Ranked nanobody variants against a bacterial prolyl oligopeptidase

The target is a bacterial prolyl oligopeptidase, possibly just one domain of it: MISFAQVRIARPTNQLTKVIPFYTEGLGLPQLSSFTDHAGYSGVMVGLPGREYHLEFTQHEAGSPGAAPTKDNLLVLYIPDPTEFSKAVVRLQNLGYFPVSPENPYWQDKSFTFEDPDGWRVVLFRGTWGEVE

The starting nanobody, numbered sequentially rather than by an antibody scheme: EVQLVESGGGVVQPGGSLRLSCAASGFLFDLLWMSWVRQAPGKGPEWVSYINHDGSTIRYADSVKGRFTISRDNSKNTLYLQMNSLRPEDTALYYCAKPSARSFTKSFDLSSQGTLVTVSS

Co-folded model of the target and the binder:
């Protein structure tokens, strides 16, 4: 079994200033760090509360891949506390981010699918993996 | 499956009133913003109104402001549109819609049959 200390999920963007608020203000993920002008890249890291996992968004001065490659590229956040789940869904909508229909209907019933400004999909799932069903 | 079923349309004289209902199922209705959209014969869809999850935020198109009232009953998973002082230009097929993008007023997921409102003397 593999052993590792941390996970980074890195995604490119051409619009850091629009993408980061989706995660910080919308999802409430704290900004952990940022950098500018490192081999032509600027980047921002946002945290996953209580985990050794984080997201990194990078932008290259000469251009980066822009849009998410498919509607099936998902980050799934399992939120078992009904109050915390509702707060997240309401907060995103108050900021103007509204759910979209999931590609896989499995995500229709207990979750809401949102898109960040680049179309990367984040699923907020009410529950944990391995619960009934 | 997601279902939205509109009702309450009909034929009414100018100045009349109608109340539309939309029964929702297959999703967490009480957490979503909802809207009414209408489509007049030969025209594209037009946003009418939206309401947030608990009714604390409500917006109307200028063409209906002061005459229409949107409301919801989350215990019944139902959205309403009270239409007063109806005019011939309100004649349209009316749909309720759940949000499907970053804009309620430009992009609509109209998967239901709608309910027809005809305003004529």
């Amino acid at each position: 079994m593999i052993s590792f200390a941390q996970v980074r999920i890195a995604r490119p963007t051409n619009q850091l200033t629009k993408v980061i608020p989706f995660y910080t203000e919308g999802l409430g993920l704290p900004q952990l760090s940022s950098f500018t002008d490192h081999a032509g890249y600027s980047g921002v890291m946002v945290g996953l509360p209580g985990r050794e996992y984080h997201l990194e968004f990078t932008q290259h001065e000469a251009g980066s891949p822009g849009a998410a490659p498919t509607k099936d590229n998902l980050l799934v956040l399992y939120i078992p506390d009904p109050t915390e789940f509702s707060k997240a869904v309401v907060r995103l909508q108050n900021l103007g981010y509204f759910p979209v229909s999931p590609e896989n209907p499995y995500w229709q019933d207990k979750s809401f699918t949102f898109e960040d400004p680049d179309g990367w999909r984040v699923v907020l799932f009410r529950g944990t993996w391995g619960e009934v069903e | 499956e997601v279902q939205l079923v509109e009702s309450g349309g009909g034929v009414v004289q100018p100045g009349g009133s109608l109340r539309l209902s939309c029964a929702a199922s297959g999703f967490l209705f009480d957490l979503l913003w909802m809207s009414w959209v209408r489509q007049a014969p030969g025209k594209g869809p037009e946003w009418v109104s939206y309401i947030n999850h608990d009714g604390s935020t409500i917006r109307y198109a200028d063409s209906v402001k002061g005459r229409f009232t949107i409301s919801r009953d989350n215990s019944k998973n139902t959205l309403y549109l009270q239409m007063n002082s109806l005019r011939p230009e309100d004649t349209a097929l009316y749909y309720c819609a759940k949000p499907s993008a970053r804009s309620f007023t430009k992009s609509f997921d109209l998967s239901s049959q709608g309910t027809l409102v005809t305003v004529s003397s």

Every structure and every verdict on binding here comes from computation, not from experiment.

1. We begin with F104->M on the binder, which scores above the starting design. Both side chains rest against target F98, so the partner is unchanged. A flexible aliphatic chain may simply fit that ring more easily than a rigid aromatic one. This variant becomes the running best.

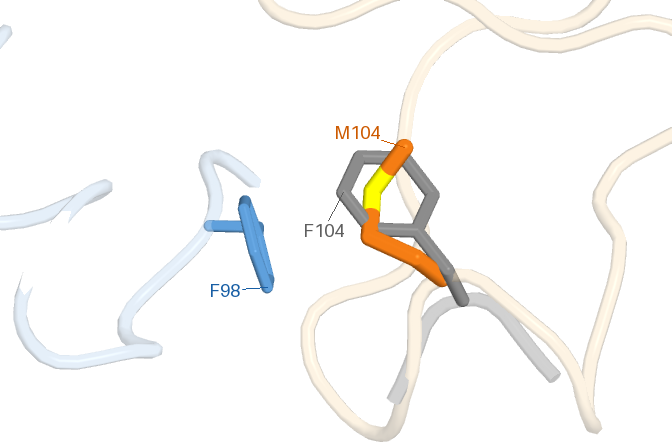
F104->M beside target F98, with the old side chain in gray, the new one in orange and the target in blue. The close-ups each come from a single predicted structure, whose polar contacts are dashed; only those that persist from model to model count as bonds in the text.

2. At the same position, M104->I scores level with the running best. Isoleucine meets target F98 as methionine does, which suggests that the site accepts aliphatic side chains of quite different shapes. We keep M104.

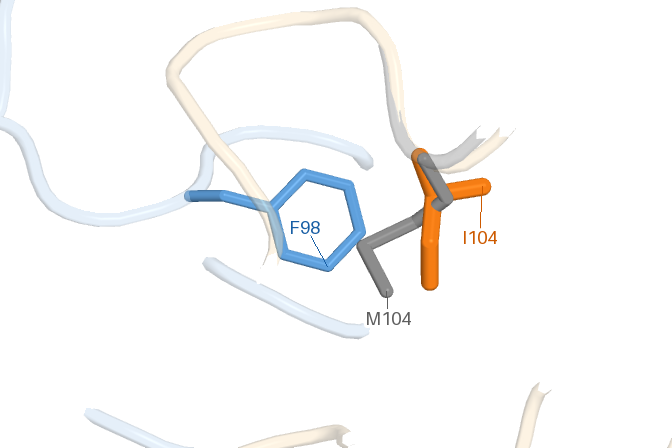
M104->I beside target F98.

3. L31->A scores far below the running best. Leucine lies against target F85, S86 and F112, while its backbone hydrogen-bonds to target Q93. With alanine, the complex cannot be modelled reliably, so we have no new contacts to compare. A methyl group is probably too small to fill this largely aromatic patch, and L31 stays.

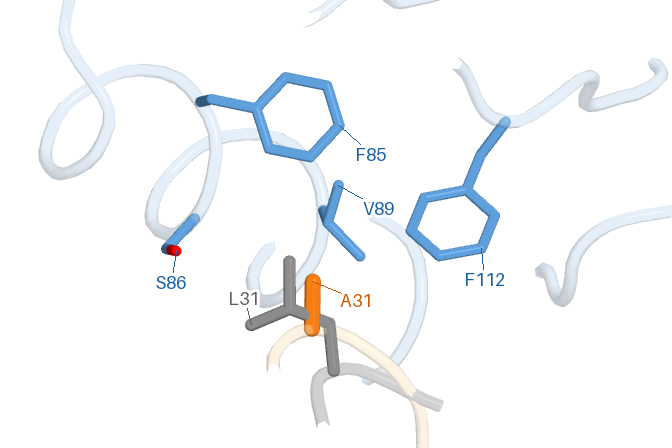
L31->A among target F85, S86, V89 and F112.

4. With F27->L, the result is about even with the running best. Phenylalanine only grazes target Q108, and leucine finds no consistent partner. Elsewhere, binder R102 gains contact with target G96, and binder V2 leaves target Q108. Position 27 looks peripheral, and we leave it as phenylalanine.

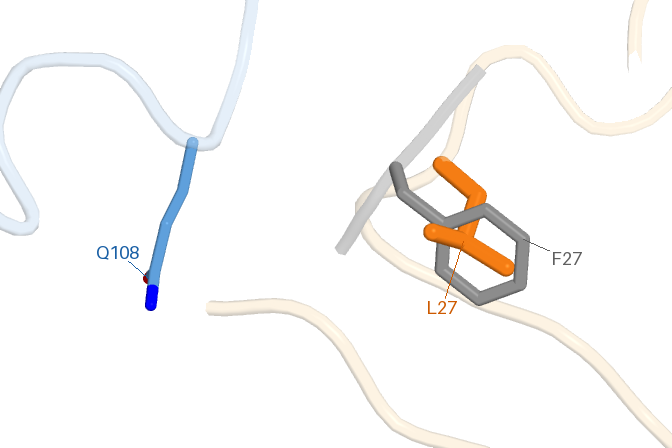
F27->L near target Q108.

5. Next is L28->M, which scores above the running best. Leucine touches target F85, F112 and R126. Methionine keeps the aromatic partners and trades R126 for target K110 and S111. Its longer, unbranched chain plausibly follows this surface better, and we carry M28 forward alongside M104.

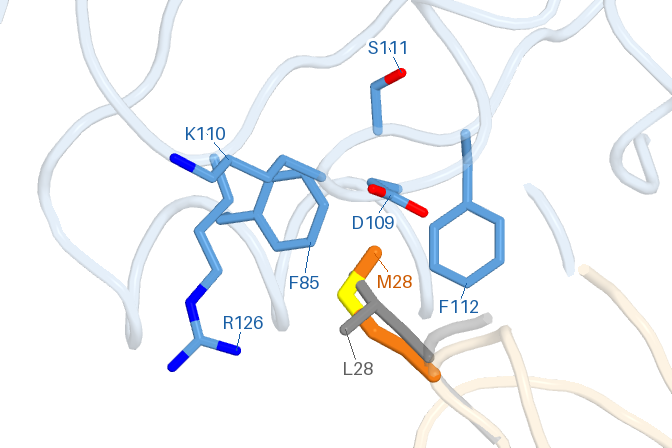
L28->M with target F85, D109, K110, S111, F112 and R126.

6. A101->G scores on a par with the running best. With either residue, the binder's backbone hydrogen-bonds to the backbone of target F98. That bond needs no side chain, which may be why removing the methyl group matters so little. A101 remains.

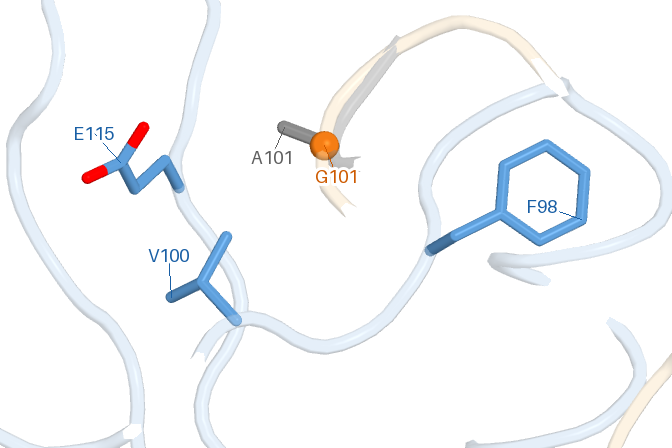
A101->G with target F98, V100 and E115.

7. The binder mutation P99->G scores below the running best. Proline sits against target F98, which glycine hardly reaches. Binder S100 picks up contact with that residue, but binder A101 loses its backbone bond to it. Binder R102 also loses its hydrogen bond to target G96 and its contact with target Y97. Proline's rigidity likely helps shape the whole loop, and we retain it.

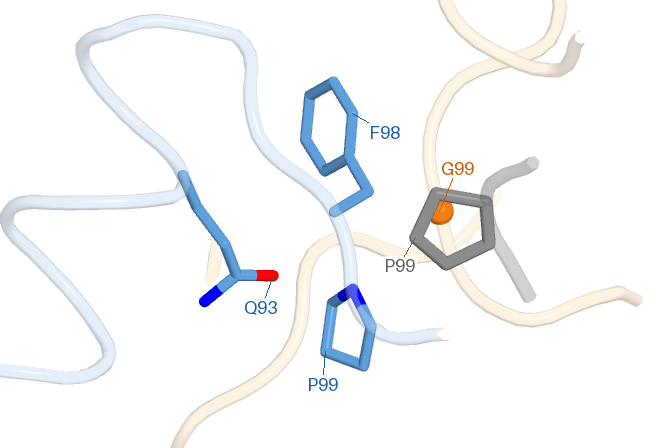
Binder P99->G with target Q93, F98 and P99.

8. Back at position 101, A101->I scores below the running best. The backbone bond to target F98 gives way to a glancing contact, and binder R102 loses its bond to target G96. Since glycine is tolerated here, the likely problem is that a bulky, beta-branched side chain displaces the loop. We stay with alanine.

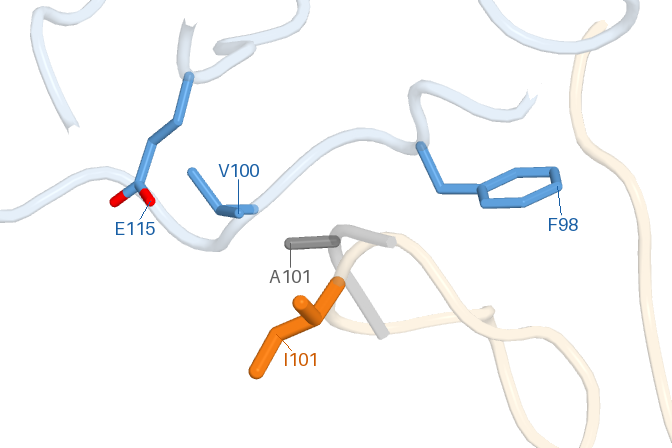
A101->I with target F98, V100 and E115.

9. L32->H comes in below the running best. Both residues lie against target P99 and F112, so the contacts alone do not explain the drop. One possibility is that histidine's polar ring is poorly suited to these nonpolar neighbours. L32 is kept.

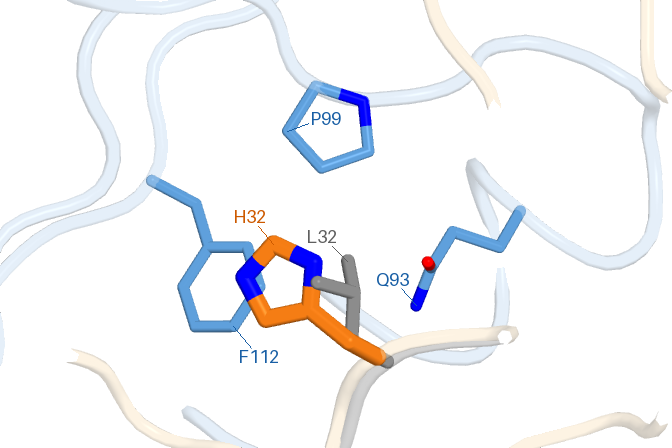
L32->H with target Q93, P99 and F112.

10. The M28->Q variant scores below the running best. Methionine spans target F85, K110, S111 and F112, whereas glutamine holds only F112. A new contact between binder P99 and target P99 does not make up the difference. The two side chains are similar in length, so the polar amide is the likely cause, and methionine stays.

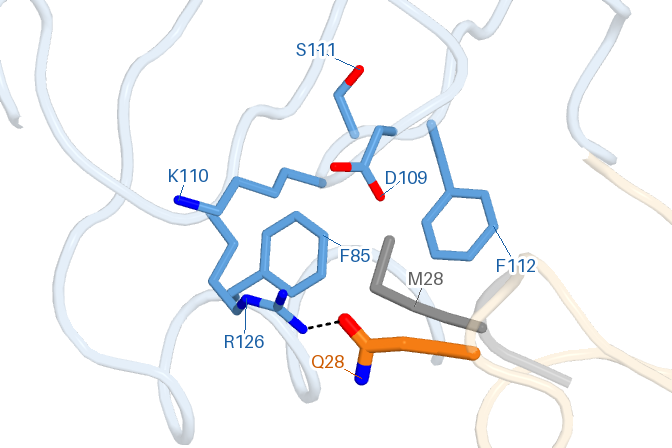
M28->Q with target F85, D109, K110, S111, F112 and R126.

11. Now take R102->G, which scores above the running best. Arginine, which forms a salt bridge with target E115 in the starting design, by now bonds to the backbone of target G96 and leans on target Y97. Glycine instead makes a backbone-to-backbone hydrogen bond with target P99. Binder S100 gains the same kind of bond with target S101, binder P99 settles against target P99, and binder A101 gives up its bond to target F98. Glycine's small size and flexibility seem to let the two loops realign, and G102 joins the running best.

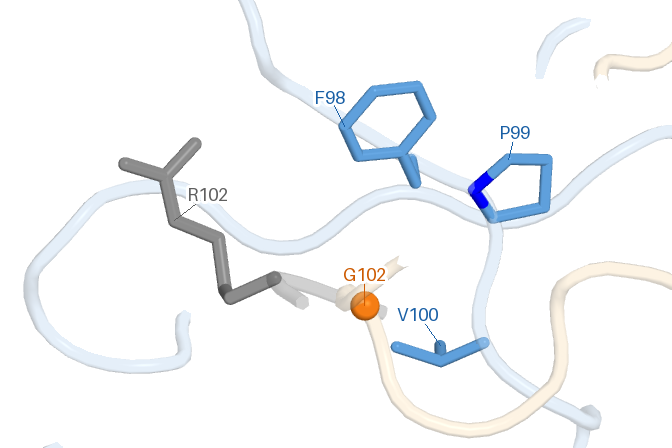
R102->G with target F98, P99 and V100, the old binder laid onto the new pose.

12. S100->Y scores about level with this running best. Serine's backbone bond to target S101 disappears, and tyrosine merely brushes target P99. That bond appears dispensable on its own, and the large ring brings no evident benefit. We keep S100.

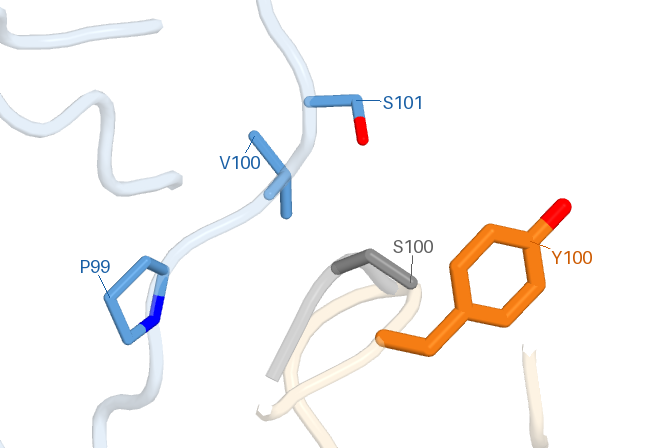
S100->Y with target P99, V100 and S101.

13. A101->G, now next to G102, roughly ties with the running best. Alanine makes only faint contact with target P99 and V100. Glycine bonds to the backbone of target P99, while binder S100 and G102 lose their backbone bonds to the target. The loop seems to have more than one comparable arrangement, and A101 stays.

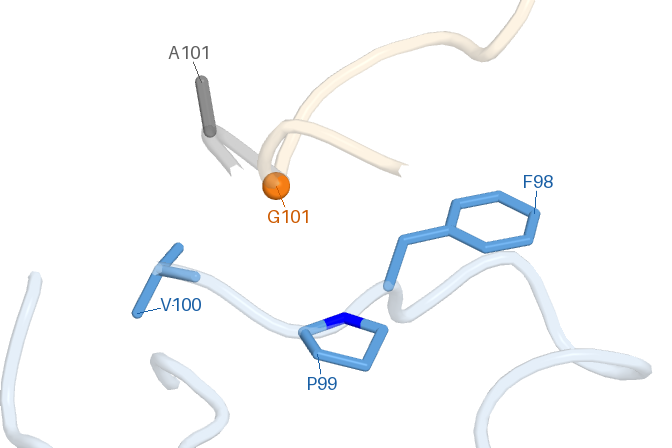
A101->G with target F98, P99 and V100.

14. For M28->Y, the score is about the same as the running best's. Tyrosine covers target F85, K110 and F112, just as methionine does at this stage. Taken with leucine and glutamine, this suggests that the site favors reach combined with a largely nonpolar surface, whether chain or ring. We continue with M28.

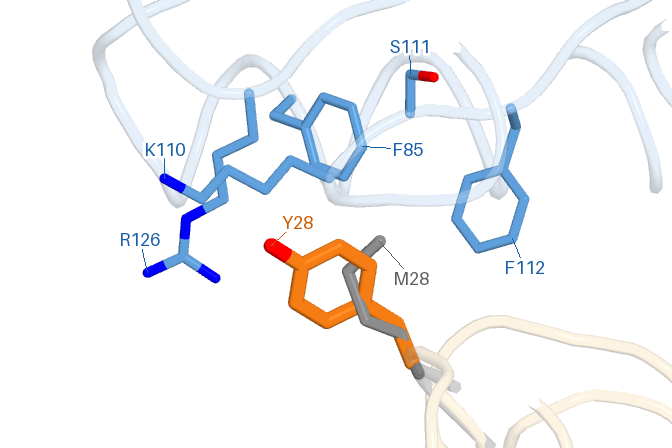
M28->Y with target F85, K110, S111, F112 and R126.

15. S100->A scores even with the running best. The backbone bond to target S101 survives, so serine's hydroxyl appears to contribute little. The mutation is not carried forward.

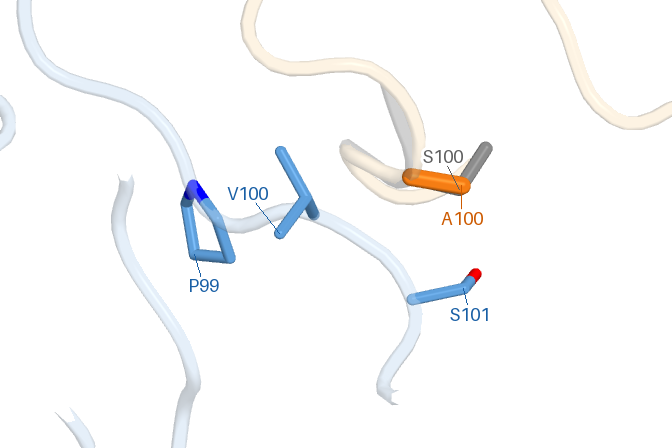
S100->A with target P99, V100 and S101.

16. M104->G lands far below the running best. Methionine's contact with target F98 all but vanishes, although binder T105 moves against that residue. Binder P99 parts from target P99, and binder S100 and G102 lose their backbone bonds to the target. A substantial hydrophobic side chain at 104 probably anchors the surrounding loop, so M104 remains.

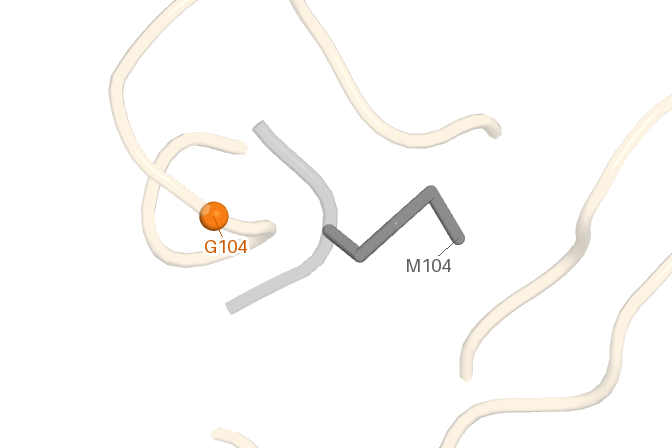
M104->G, the old binder laid onto the new pose, with no target residue near enough to draw.

17. W33->N scores far below the running best. Asparagine keeps tryptophan's backbone hydrogen bond to target Q93 and still touches target Q93 and F98, so the local partners do not explain the size of the loss. Farther away, binder S100 and G102 lose their backbone bonds to the target. The broad indole may bury more surface and brace that loop in a way a small amide cannot. We keep W33.

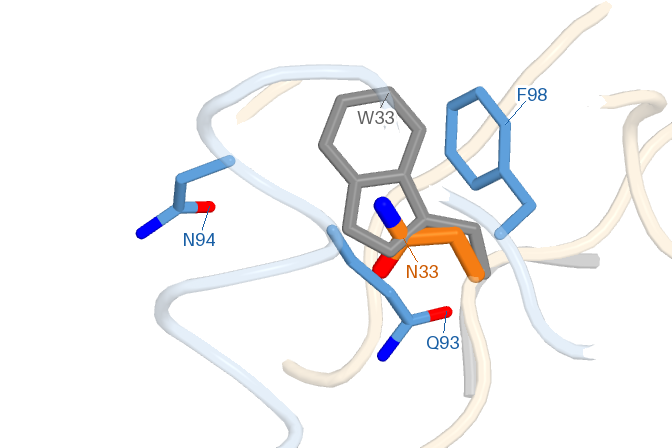
W33->N with target Q93, N94 and F98.

The best design overall is L28->M/R102->G/F104->M, which scores far above the start and has a confidently predicted interface.

Its sequence is: EVQLVESGGGVVQPGGSLRLSCAASGFMFDLLWMSWVRQAPGKGPEWVSYINHDGSTIRYADSVKGRFTISRDNSKNTLYLQMNSLRPEDTALYYCAKPSAGSMTKSFDLSSQGTLVTVSS

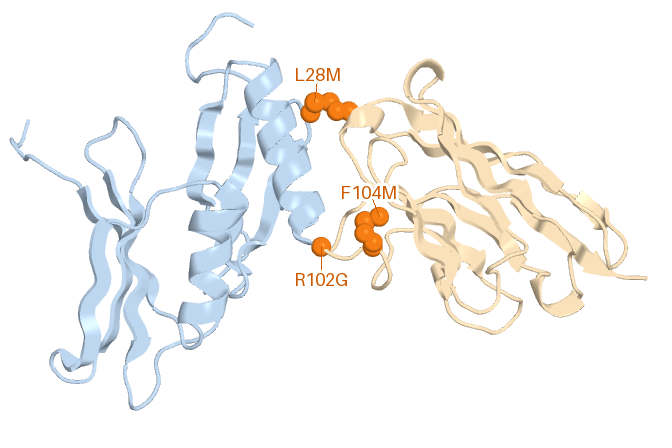
The whole final complex, with the target in pale blue, the binder in pale orange and the side chains that differ from the start as orange spheres.

So what does this target want from a binder? The predictions favor hydrophobic cover for its aromatic residues. Around target F85 and F112, that means a long, largely nonpolar side chain at binder position 28, either methionine or tyrosine, together with leucines at 31 and 32. Around target F98, it means tryptophan at binder position 33, which also engages target Q93, and methionine or isoleucine at 104. Binder H53 touches target V90, but no variant tests its importance.

Along the target loop from P99 to S101, the predictions favor a close approach by the binder's backbone, with proline at binder position 99, a small residue at 101 and glycine at 102. Binder positions 27 and 100 tolerate the substitutions tried. The mutations to avoid most are those that sharply shrink L31, W33 or M104, since they bring the largest losses in predicted binding. Glutamine at 28, histidine at 32, glycine at 99 and a bulky branched residue at 101 are also disfavored.